# Mutating a nanobody against a DUF4936 domain-containing protein

The target is a DUF4936 domain-containing protein from Betaproteobacteria, possibly a single domain of it: MQTLFVYYKLPVTEHDKWRPQVEAFQNELRQKWSGLSTSLMQRPEATPEGIETWMEIYSHEKGVTQEIMDSIAALAIAHGLPPKRMAEFFIPLR

Starting nanobody, numbered sequentially along the chain: EVQLVESGGGLVQPGGSLRLSCAASGYTSDVRFMGWYRQAPGKGREFVAAIGPNGRGYYADSVKGRFTISRDNSKNTVYLQMNSLRAEDTAVYYCAAFIIHRRWGVYWGQGTQVTVSS

In silico complex, binder last:
């Protein structure tokens, strides 16, 4: 069962601009995909240069499939979220 | 590397139509979505439309019902049909190719000018 971690950096000055957009984007995904869980987290502290790191976390009972991944990408693109993102899949420790 | 070549821009009267094309070449196997953005003078680049592997188009509210995005996978080409053009559609239109895997990324074309004027 794959869990998707999507993370990226942004300036602290853009925090209030992007937070509601990411929350709306994640809410839209939950409406579309029954059983999809989402979280939005950040590193505890910004860098001295004023850069935050955010983590979006996605999980689904059947795992985050390619179809779900494509849906996440389409909505991120449509919402104008920064395209420079890292995405990694993790599974429970075996 | 992915290279993008746009064509089809030009001058058109309000209410007119244009069709933009964007051909992708190079390492296109990781390109999952293609789309169009535009930038008017003195403004930031804004989303216009995108299309993914299932063929579904996604549109900015400002262009819904007037613009249609389509994709010919055999030619690695995306098209933007622009109908009922308005003066506010005047911008440089940029093709974008999105890599959607472990490292998400975007490639941009050089842009094509669309001018809507009487």
């Amino acid at each position: 069962m794959q869990t998707l971690f999507v993370y990226y950096k942004l300036p602290v000055t853009e925090h209030d601009k992007w937070r509601p957009q990411v929350e709306a984007f994640q809410n839209e995904l939950r409406q579309k995909w029954s059983g999809l869980s989402t979280s939005l987290m950040q590193r505890p502290e910004a860098t001295p240069e004023g850069i935050e790191t955010w983590m979006e976390i996605y999980s689904h009972e059947k795992g985050v499939t390619q179809e779900i991944m494509d849906s996440i990408a389409a909505l991120a693109i449509a919402h104008g979220l920064p395209p420079k993102r890292m995405a990694e899949f993790f599974i429970p420790l075996r | 590397e992915v290279q993008l070549v746009e064509s089809g821009g030009g001058l058109v009267q309000p209410g007119g139509s244009l069709r933009l094309s964007c051909a992708a070449s190079g390492y296109t196997s990781d390109v999952r979505f293609m789309g169009w953005y535009r930038q008017a003078p003195g403004k930031g680049r804004e989303f216009v439309a995108a299309i993914g592997p299932n063929g579904r188009g996604y549109y900015a509210d400002s262009v819904k019902g007037r613009f249609t995005i389509s994709r010919d996978n055999s030619k690695n080409t995306v098209y933007l049909q622009m109908n009922s053009l308005r003066a506010e559609d005047t911008a440089v239109y940029y093709c974008a190719a999105f890599i959607i895997h472990r490292r998400w990324g975007v490639y941009w074309g050089q842009g094509t000018q669309v001018t809507v004027s009487s």

All structures and outcomes here are computed predictions, with no experimental check.

## Variant 1: R102I/W104S

Applied to the parent sequence, R102I/W104S is predicted to disfavor binding. In CDR3, Trp104 lies against target Met69, Ile72, Ala73, Arg85 and Ala87, while serine keeps only Ala87. Ile102 also lacks Arg102's backbone hydrogen bond to target Ala87, which Ser104 now makes instead of bonding to Arg85. Losing the large ring is the likely cost, though the mutations aren't separated.

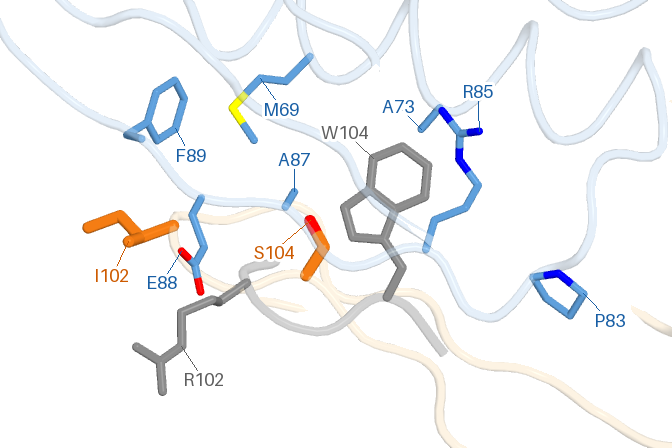
W104S and R102I near target Met69, Arg85 and Ala87, with old side chains gray, new ones orange and target residues blue. Only one of the repeated predictions is pictured each time, with dashes for its possible hydrogen bonds; a bond that most other predictions lack is treated as absent in the text.

## Variant 2: F98L

For this binder, F98L is expected to help binding. Either side chain at this CDR3 position meets Ile77 on the target helix, so the differences lie elsewhere. Binder Tyr37 gains target Pro83, binder Ala50 gains Ile77, and binder Ile100 forms a backbone hydrogen bond to Gln66.

Binder Arg56 also leaves the like-charged target Lys32, while the binder's Phe47 loses Ala78 and its Arg102 loses the bond to Ala87. Perhaps the smaller, still hydrophobic leucine lets the surfaces settle together better. F98L joins the parent sequence.

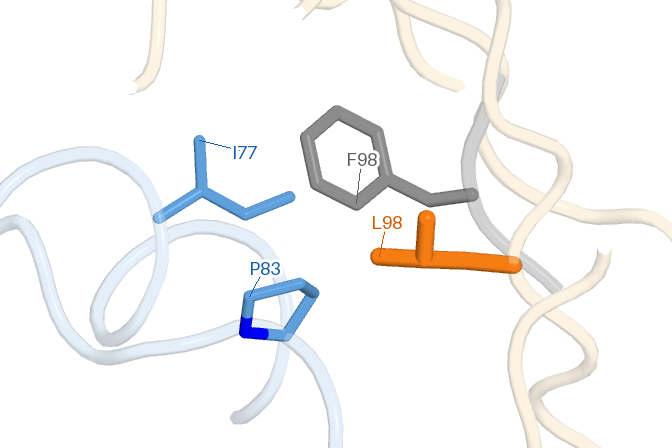
F98L beside target Ile77 and Pro83.

## Variant 3: W104I

The modelled interaction of the W104I variant is far weaker than the parent's, and no reliable bound arrangement emerges. Binder Trp104 now spans the target's helix (Met69, Ile72), strands (Val6, Met86, Ala87) and loop (Arg85). Isoleucine is hydrophobic too, but probably too small to bridge them.

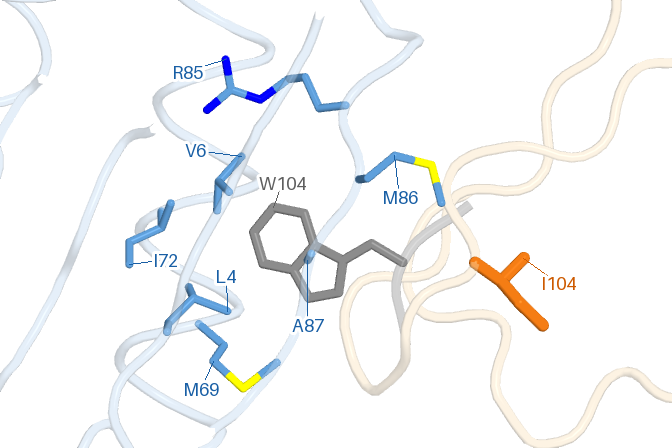
W104I among target Val6, Met69, Ile72, Met86 and Ala87.

## Variant 4: F33A/W104I

For F33A/W104I, predicted binding is sharply down, with no dependable placement on the target. Phe33 in CDR1 normally covers target Asp70, Ala73, Ala74 and Ile77, where the small alanines leave room for a ring. A methyl group would cover little of that, but W104I already does comparable damage alone, so F33A's share is unknown.

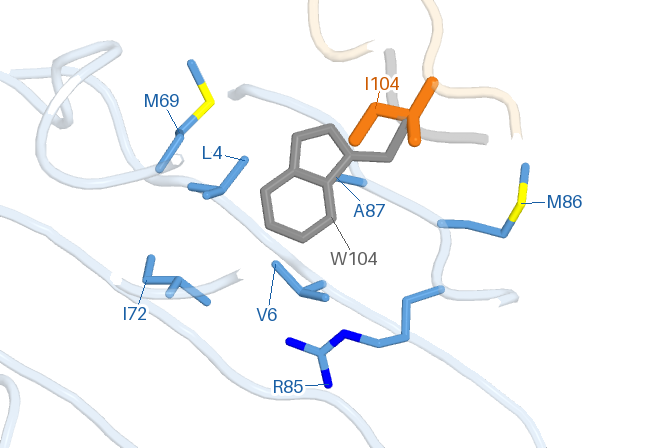
W104I near target Val6, Met69 and Ala87, with the variant laid onto the parent's pose.

## Variant 5: R102S/W104I

On the parent sequence, R102S/W104I strongly disfavors binding in the prediction, which again yields no convincing complex. Binder Arg102 only grazes target Ala87 and Phe89, so it has little contact to lose. The missing tryptophan is probably explanation enough.

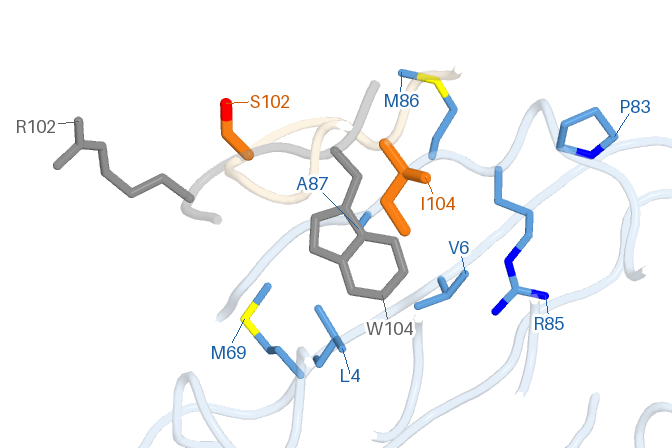
W104I and R102S near target Met69, Arg85 and Ala87.

## Variant 6: R103E

R103E is predicted to hinder this binder badly. Arg103 in CDR3 only brushes target Ala87, whereas glutamate rests on Met86 and the nanobody shifts. The contacts gained with F98L disappear, although binder Arg102 and Trp104 recover their backbone bonds to target Ala87 and Arg85, and Trp104 regains Ala73. Reversing the charge may unsettle the loop, but the contacts don't explain so large a drop.

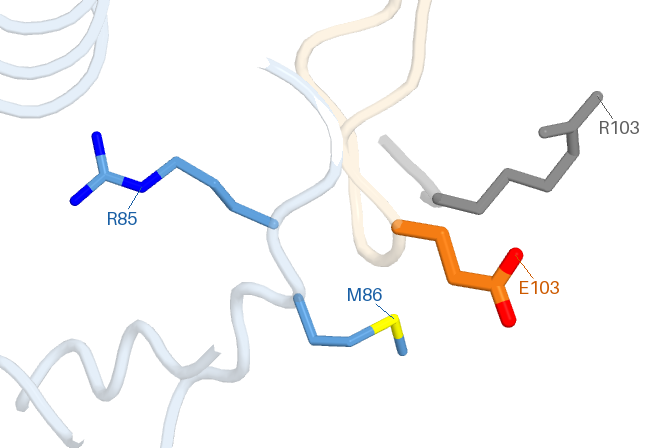
R103E near target Arg85 and Met86, with the old binder laid onto the new pose.

## Variant 7: R102S/V106T

The R102S/V106T variant's computed interaction loses strength against the parent. Binder position 102 stays marginal, now skimming target Ala87 and Glu88. Further along CDR3, Val106's packing against target Lys84 gives way to a hydrogen bond from threonine to the Pro83 backbone, and binder Trp104 loses Arg85. Either mutation could be responsible.

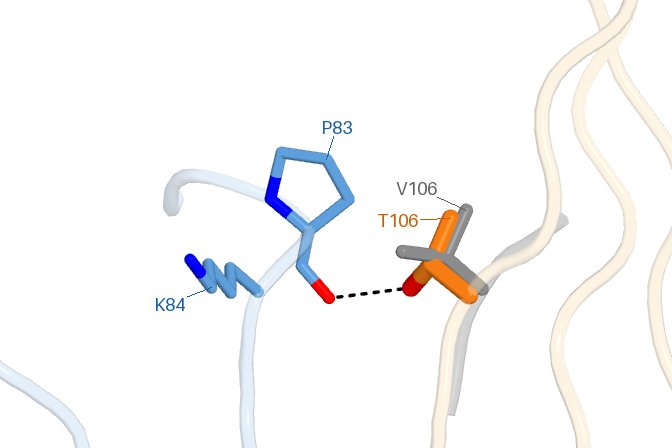
V106T beside target Pro83 and Lys84.

## Variant 8: Y58G/L98F

With Y58G/L98F, the prediction is that binding goes down. Tyr58 in CDR2 covers target Ala74 and Ile77, while glycine holds no lasting contact. The restored Phe98 still meets Ile77, but the nanobody moves and loses the contacts gained with F98L.

In exchange, binder Tyr37 bonds to the Ile77 backbone, and the binder's Phe47 and Arg102 recover their starting contacts with Ala78 and Ala87. Both the missing ring and the reversion plausibly contribute.

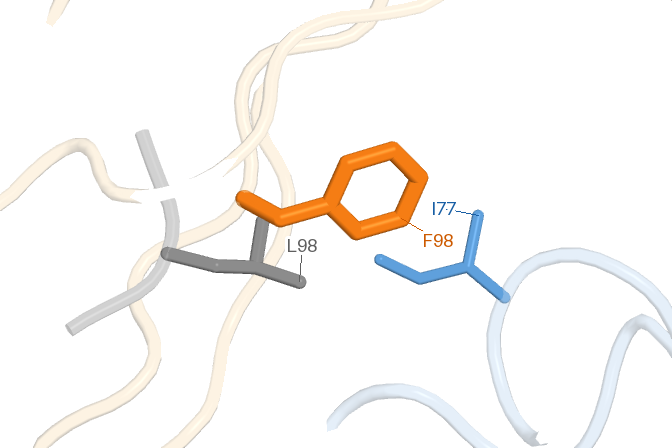
L98F beside target Ile77.

## Variant 9: V106T

Applied alone to the parent sequence, V106T disfavors predicted binding. Binder Thr106 again trades packing on target Lys84 for a hydrogen bond to the Pro83 backbone. Threonine is about valine's size, so this suggests the new bond doesn't repay the lost nonpolar contact and the cost of pulling a hydroxyl from water. This mutation could account for the decline in variant 7.

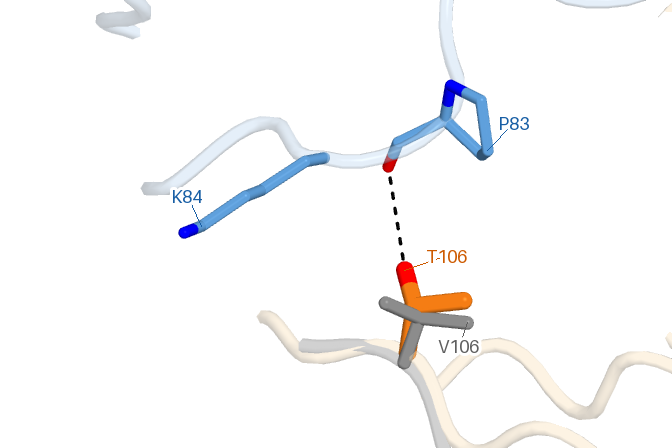
V106T with target Pro83 and Lys84.

## Variant 10: Y58S/L98G

For this nanobody, Y58S/L98G is expected to hinder binding severely, and the model can't place it with confidence. Binder Tyr58 and Leu98 both touch target Ile77, and Tyr58 also covers Ala74. Serine and glycine presumably leave that hydrophobic patch poorly covered, though neither is tested alone.

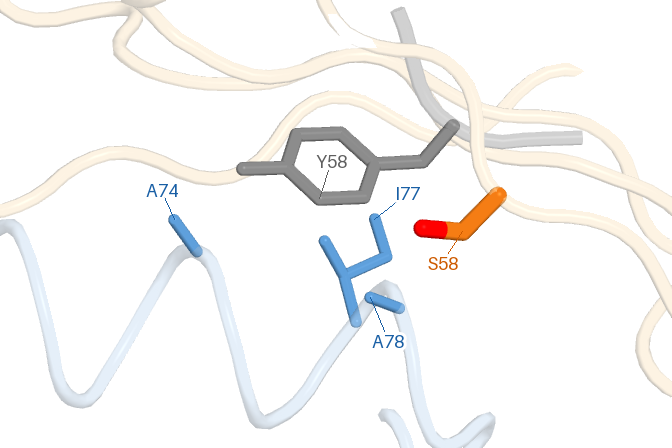
Y58S near target Ala74, Ile77 and Ala78.

## Variant 11: F33A/R103E

The predicted interaction of F33A/R103E is much weaker than the parent's, with no trustworthy bound structure. The binder gives up the ring covering the target helix from Asp70 to Ile77 and reverses a charge near target Ala87. Since R103E is very costly alone, this doesn't isolate the effect of F33A.

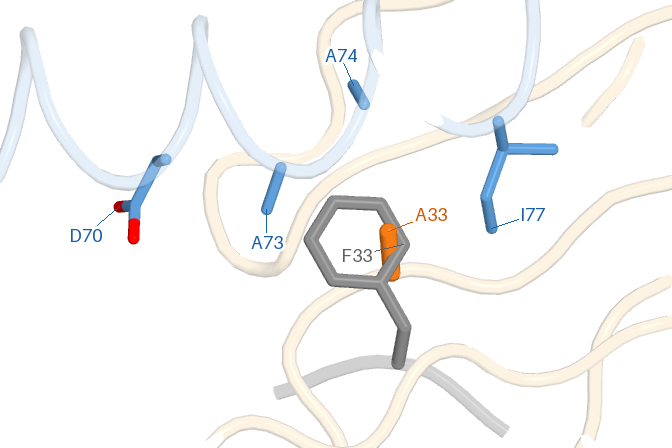
F33A near target Asp70, Ala73, Ala74 and Ile77.

## Variant 12: H101S/W104I

For H101S/W104I, computed binding is far down, and the complex is left uncertain. His101 in CDR3 makes only glancing contact with target Gln66, Met69 and Phe89. The result resembles W104I alone, so it says little about the serine.

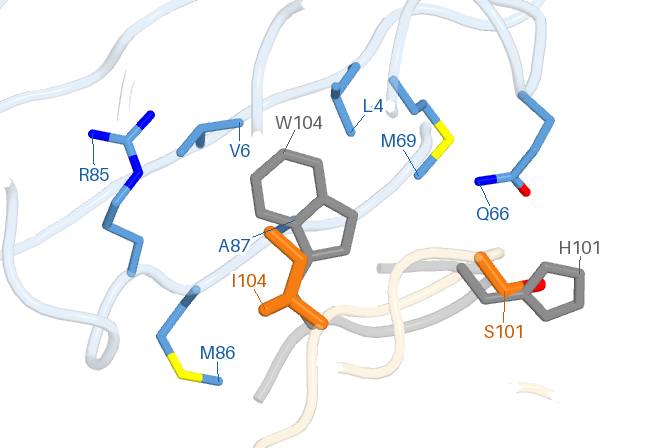
W104I and H101S near target Gln66, Met69 and Ala87.

## Variant 13: Y58F/H101S

Added to the parent sequence, Y58F/H101S is predicted to favor binding. Binder Phe58 keeps target Ala74 and Ile77 and adds Ala78, while binder Ala50 loses Ile77. Ser101 touches the same target residues as histidine, just as lightly.

Dropping the hydroxyl may let the ring sit better on this nonpolar stretch of helix, but neither mutation can be credited individually. Both join F98L in the parent sequence.

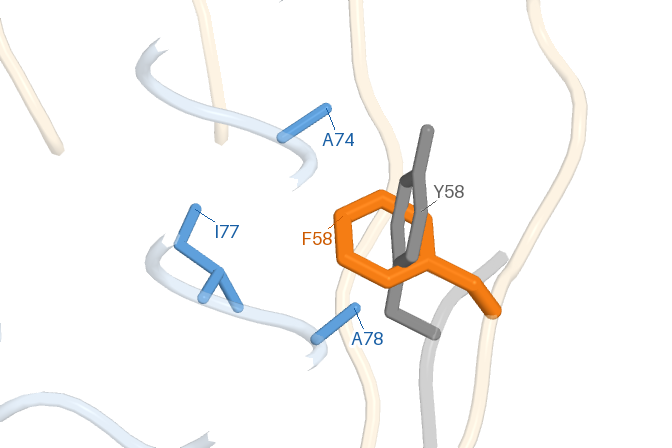
Y58F against target Ala74, Ile77 and Ala78.

## Variant 14: F33V

In the model, F33V greatly hinders binding and leaves no credible docked arrangement. Here binder position 33 changes alone. Valine keeps the hydrophobic character but probably can't reach from target Asp70 across Ala73 and Ala74 to Ile77 as phenylalanine does.

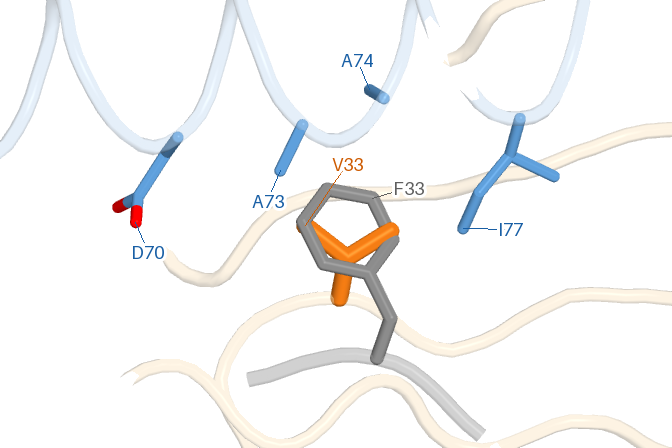
F33V beside target Asp70, Ala73, Ala74 and Ile77.

## Variant 15: F33V/W104I

The F33V/W104I variant's interaction is expected to lose strength against the parent. Binder Val33 retains only target Asp70, and Ile104 has just Ala87 and a backbone bond to Arg85. The nanobody shifts, with its Tyr37 leaving target Pro83 for Ile77, Ala78 and the Ala74 backbone, and its Phe47 and Phe58 losing Ile77.

The drop is milder than with either mutation alone. The new placement may partly compensate, but the contacts don't fully explain it.

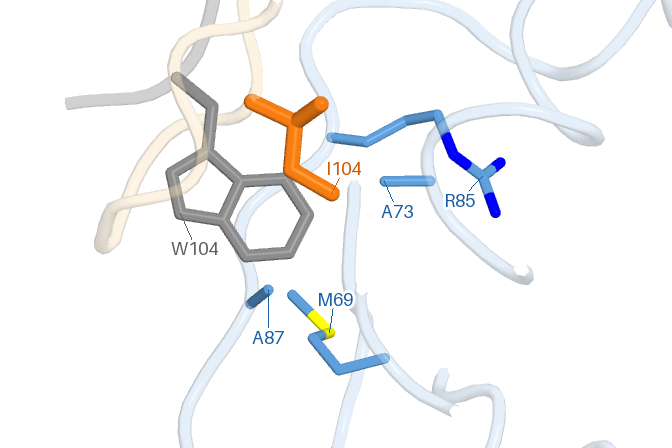
W104I near target Met69, Ala73, Arg85 and Ala87, with the old binder laid onto the new pose.

## Variant 16: L98Q

With L98Q, predicted binding is down. Binder Leu98 now touches both target Ile77 and Pro83, and glutamine keeps only Pro83. Its polar amide is likely a poor match for those nonpolar neighbors.

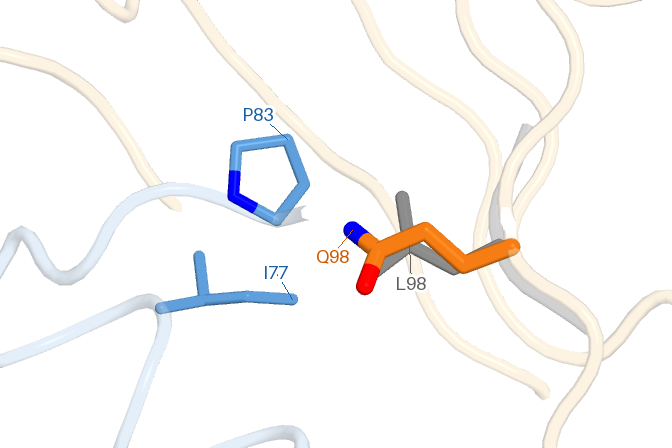
L98Q near target Ile77 and Pro83.

## Variant 17: F33W/S101N

Applied to the parent sequence, F33W/S101N heavily disfavors modelled binding, and no reliable complex forms. Binder Phe33 lies against the target helix from Asp70 to Ile77, whereas Ser101 merely brushes Gln66, Met69 and Phe89. Tryptophan may be too bulky for that surface, though a cost from asparagine can't be excluded.

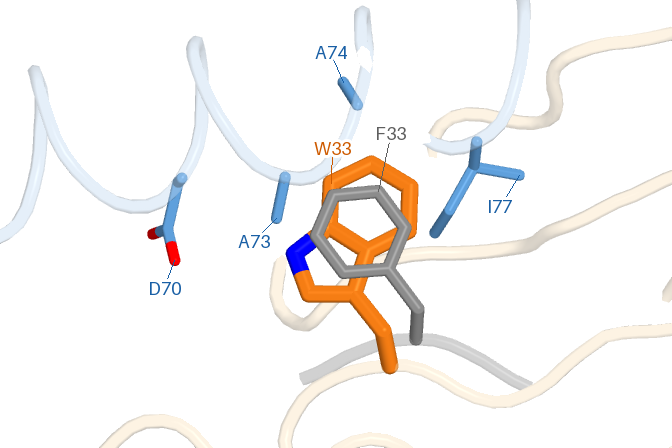
F33W near target Asp70, Ala73, Ala74 and Ile77.

## The resulting design and what the target wants

The best design is variant 13, carrying Y58F/F98L/H101S. Its predicted binding is far better than the starting nanobody's, with moderate confidence in the interface.

Final sequence: EVQLVESGGGLVQPGGSLRLSCAASGYTSDVRFMGWYRQAPGKGREFVAAIGPNGRGFYADSVKGRFTISRDNSKNTVYLQMNSLRAEDTAVYYCAALIISRRWGVYWGQGTQVTVSS

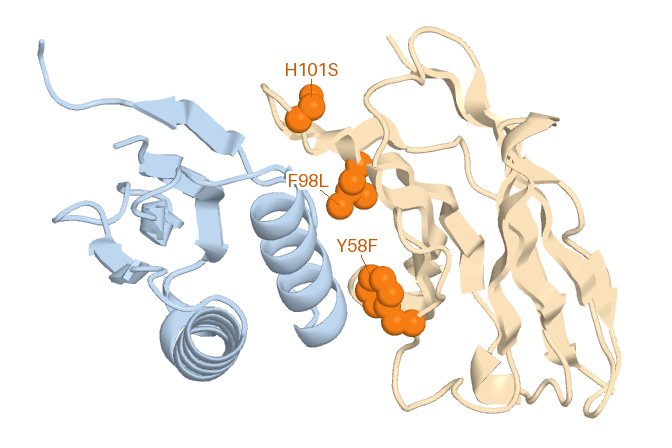
The whole final complex, with the target pale blue, the binder pale orange and side chains that differ from the start as orange spheres.

The predictions favor well-fitted hydrophobic side chains along the target helix and the neighboring strands and loop. The binder's main anchors appear to be Trp104, bridging target Val6, Met69, Ile72 and Arg85 through Ala87, and Phe33, covering Asp70, Ala73, Ala74 and Ile77. Every variant that replaces either does worse.

Around target Ile77, they favor leucine over phenylalanine or glutamine at binder position 98, and a ring at 58, although that position never changes alone. At binder 106, valine suits target Pro83 and Lys84 better than threonine. The binder's Tyr37 and Trp108 also meet Pro83, its Ile100 contacts Gln66, Met69 and Ala73, and its Arg32 forms a salt bridge with Asp70, but none of these is varied.

The predictions argue against shrinking the aromatic anchors, putting polar groups at binder 98 or 106, and placing glutamate at binder 103, even though the arginine there has little direct contact with the target.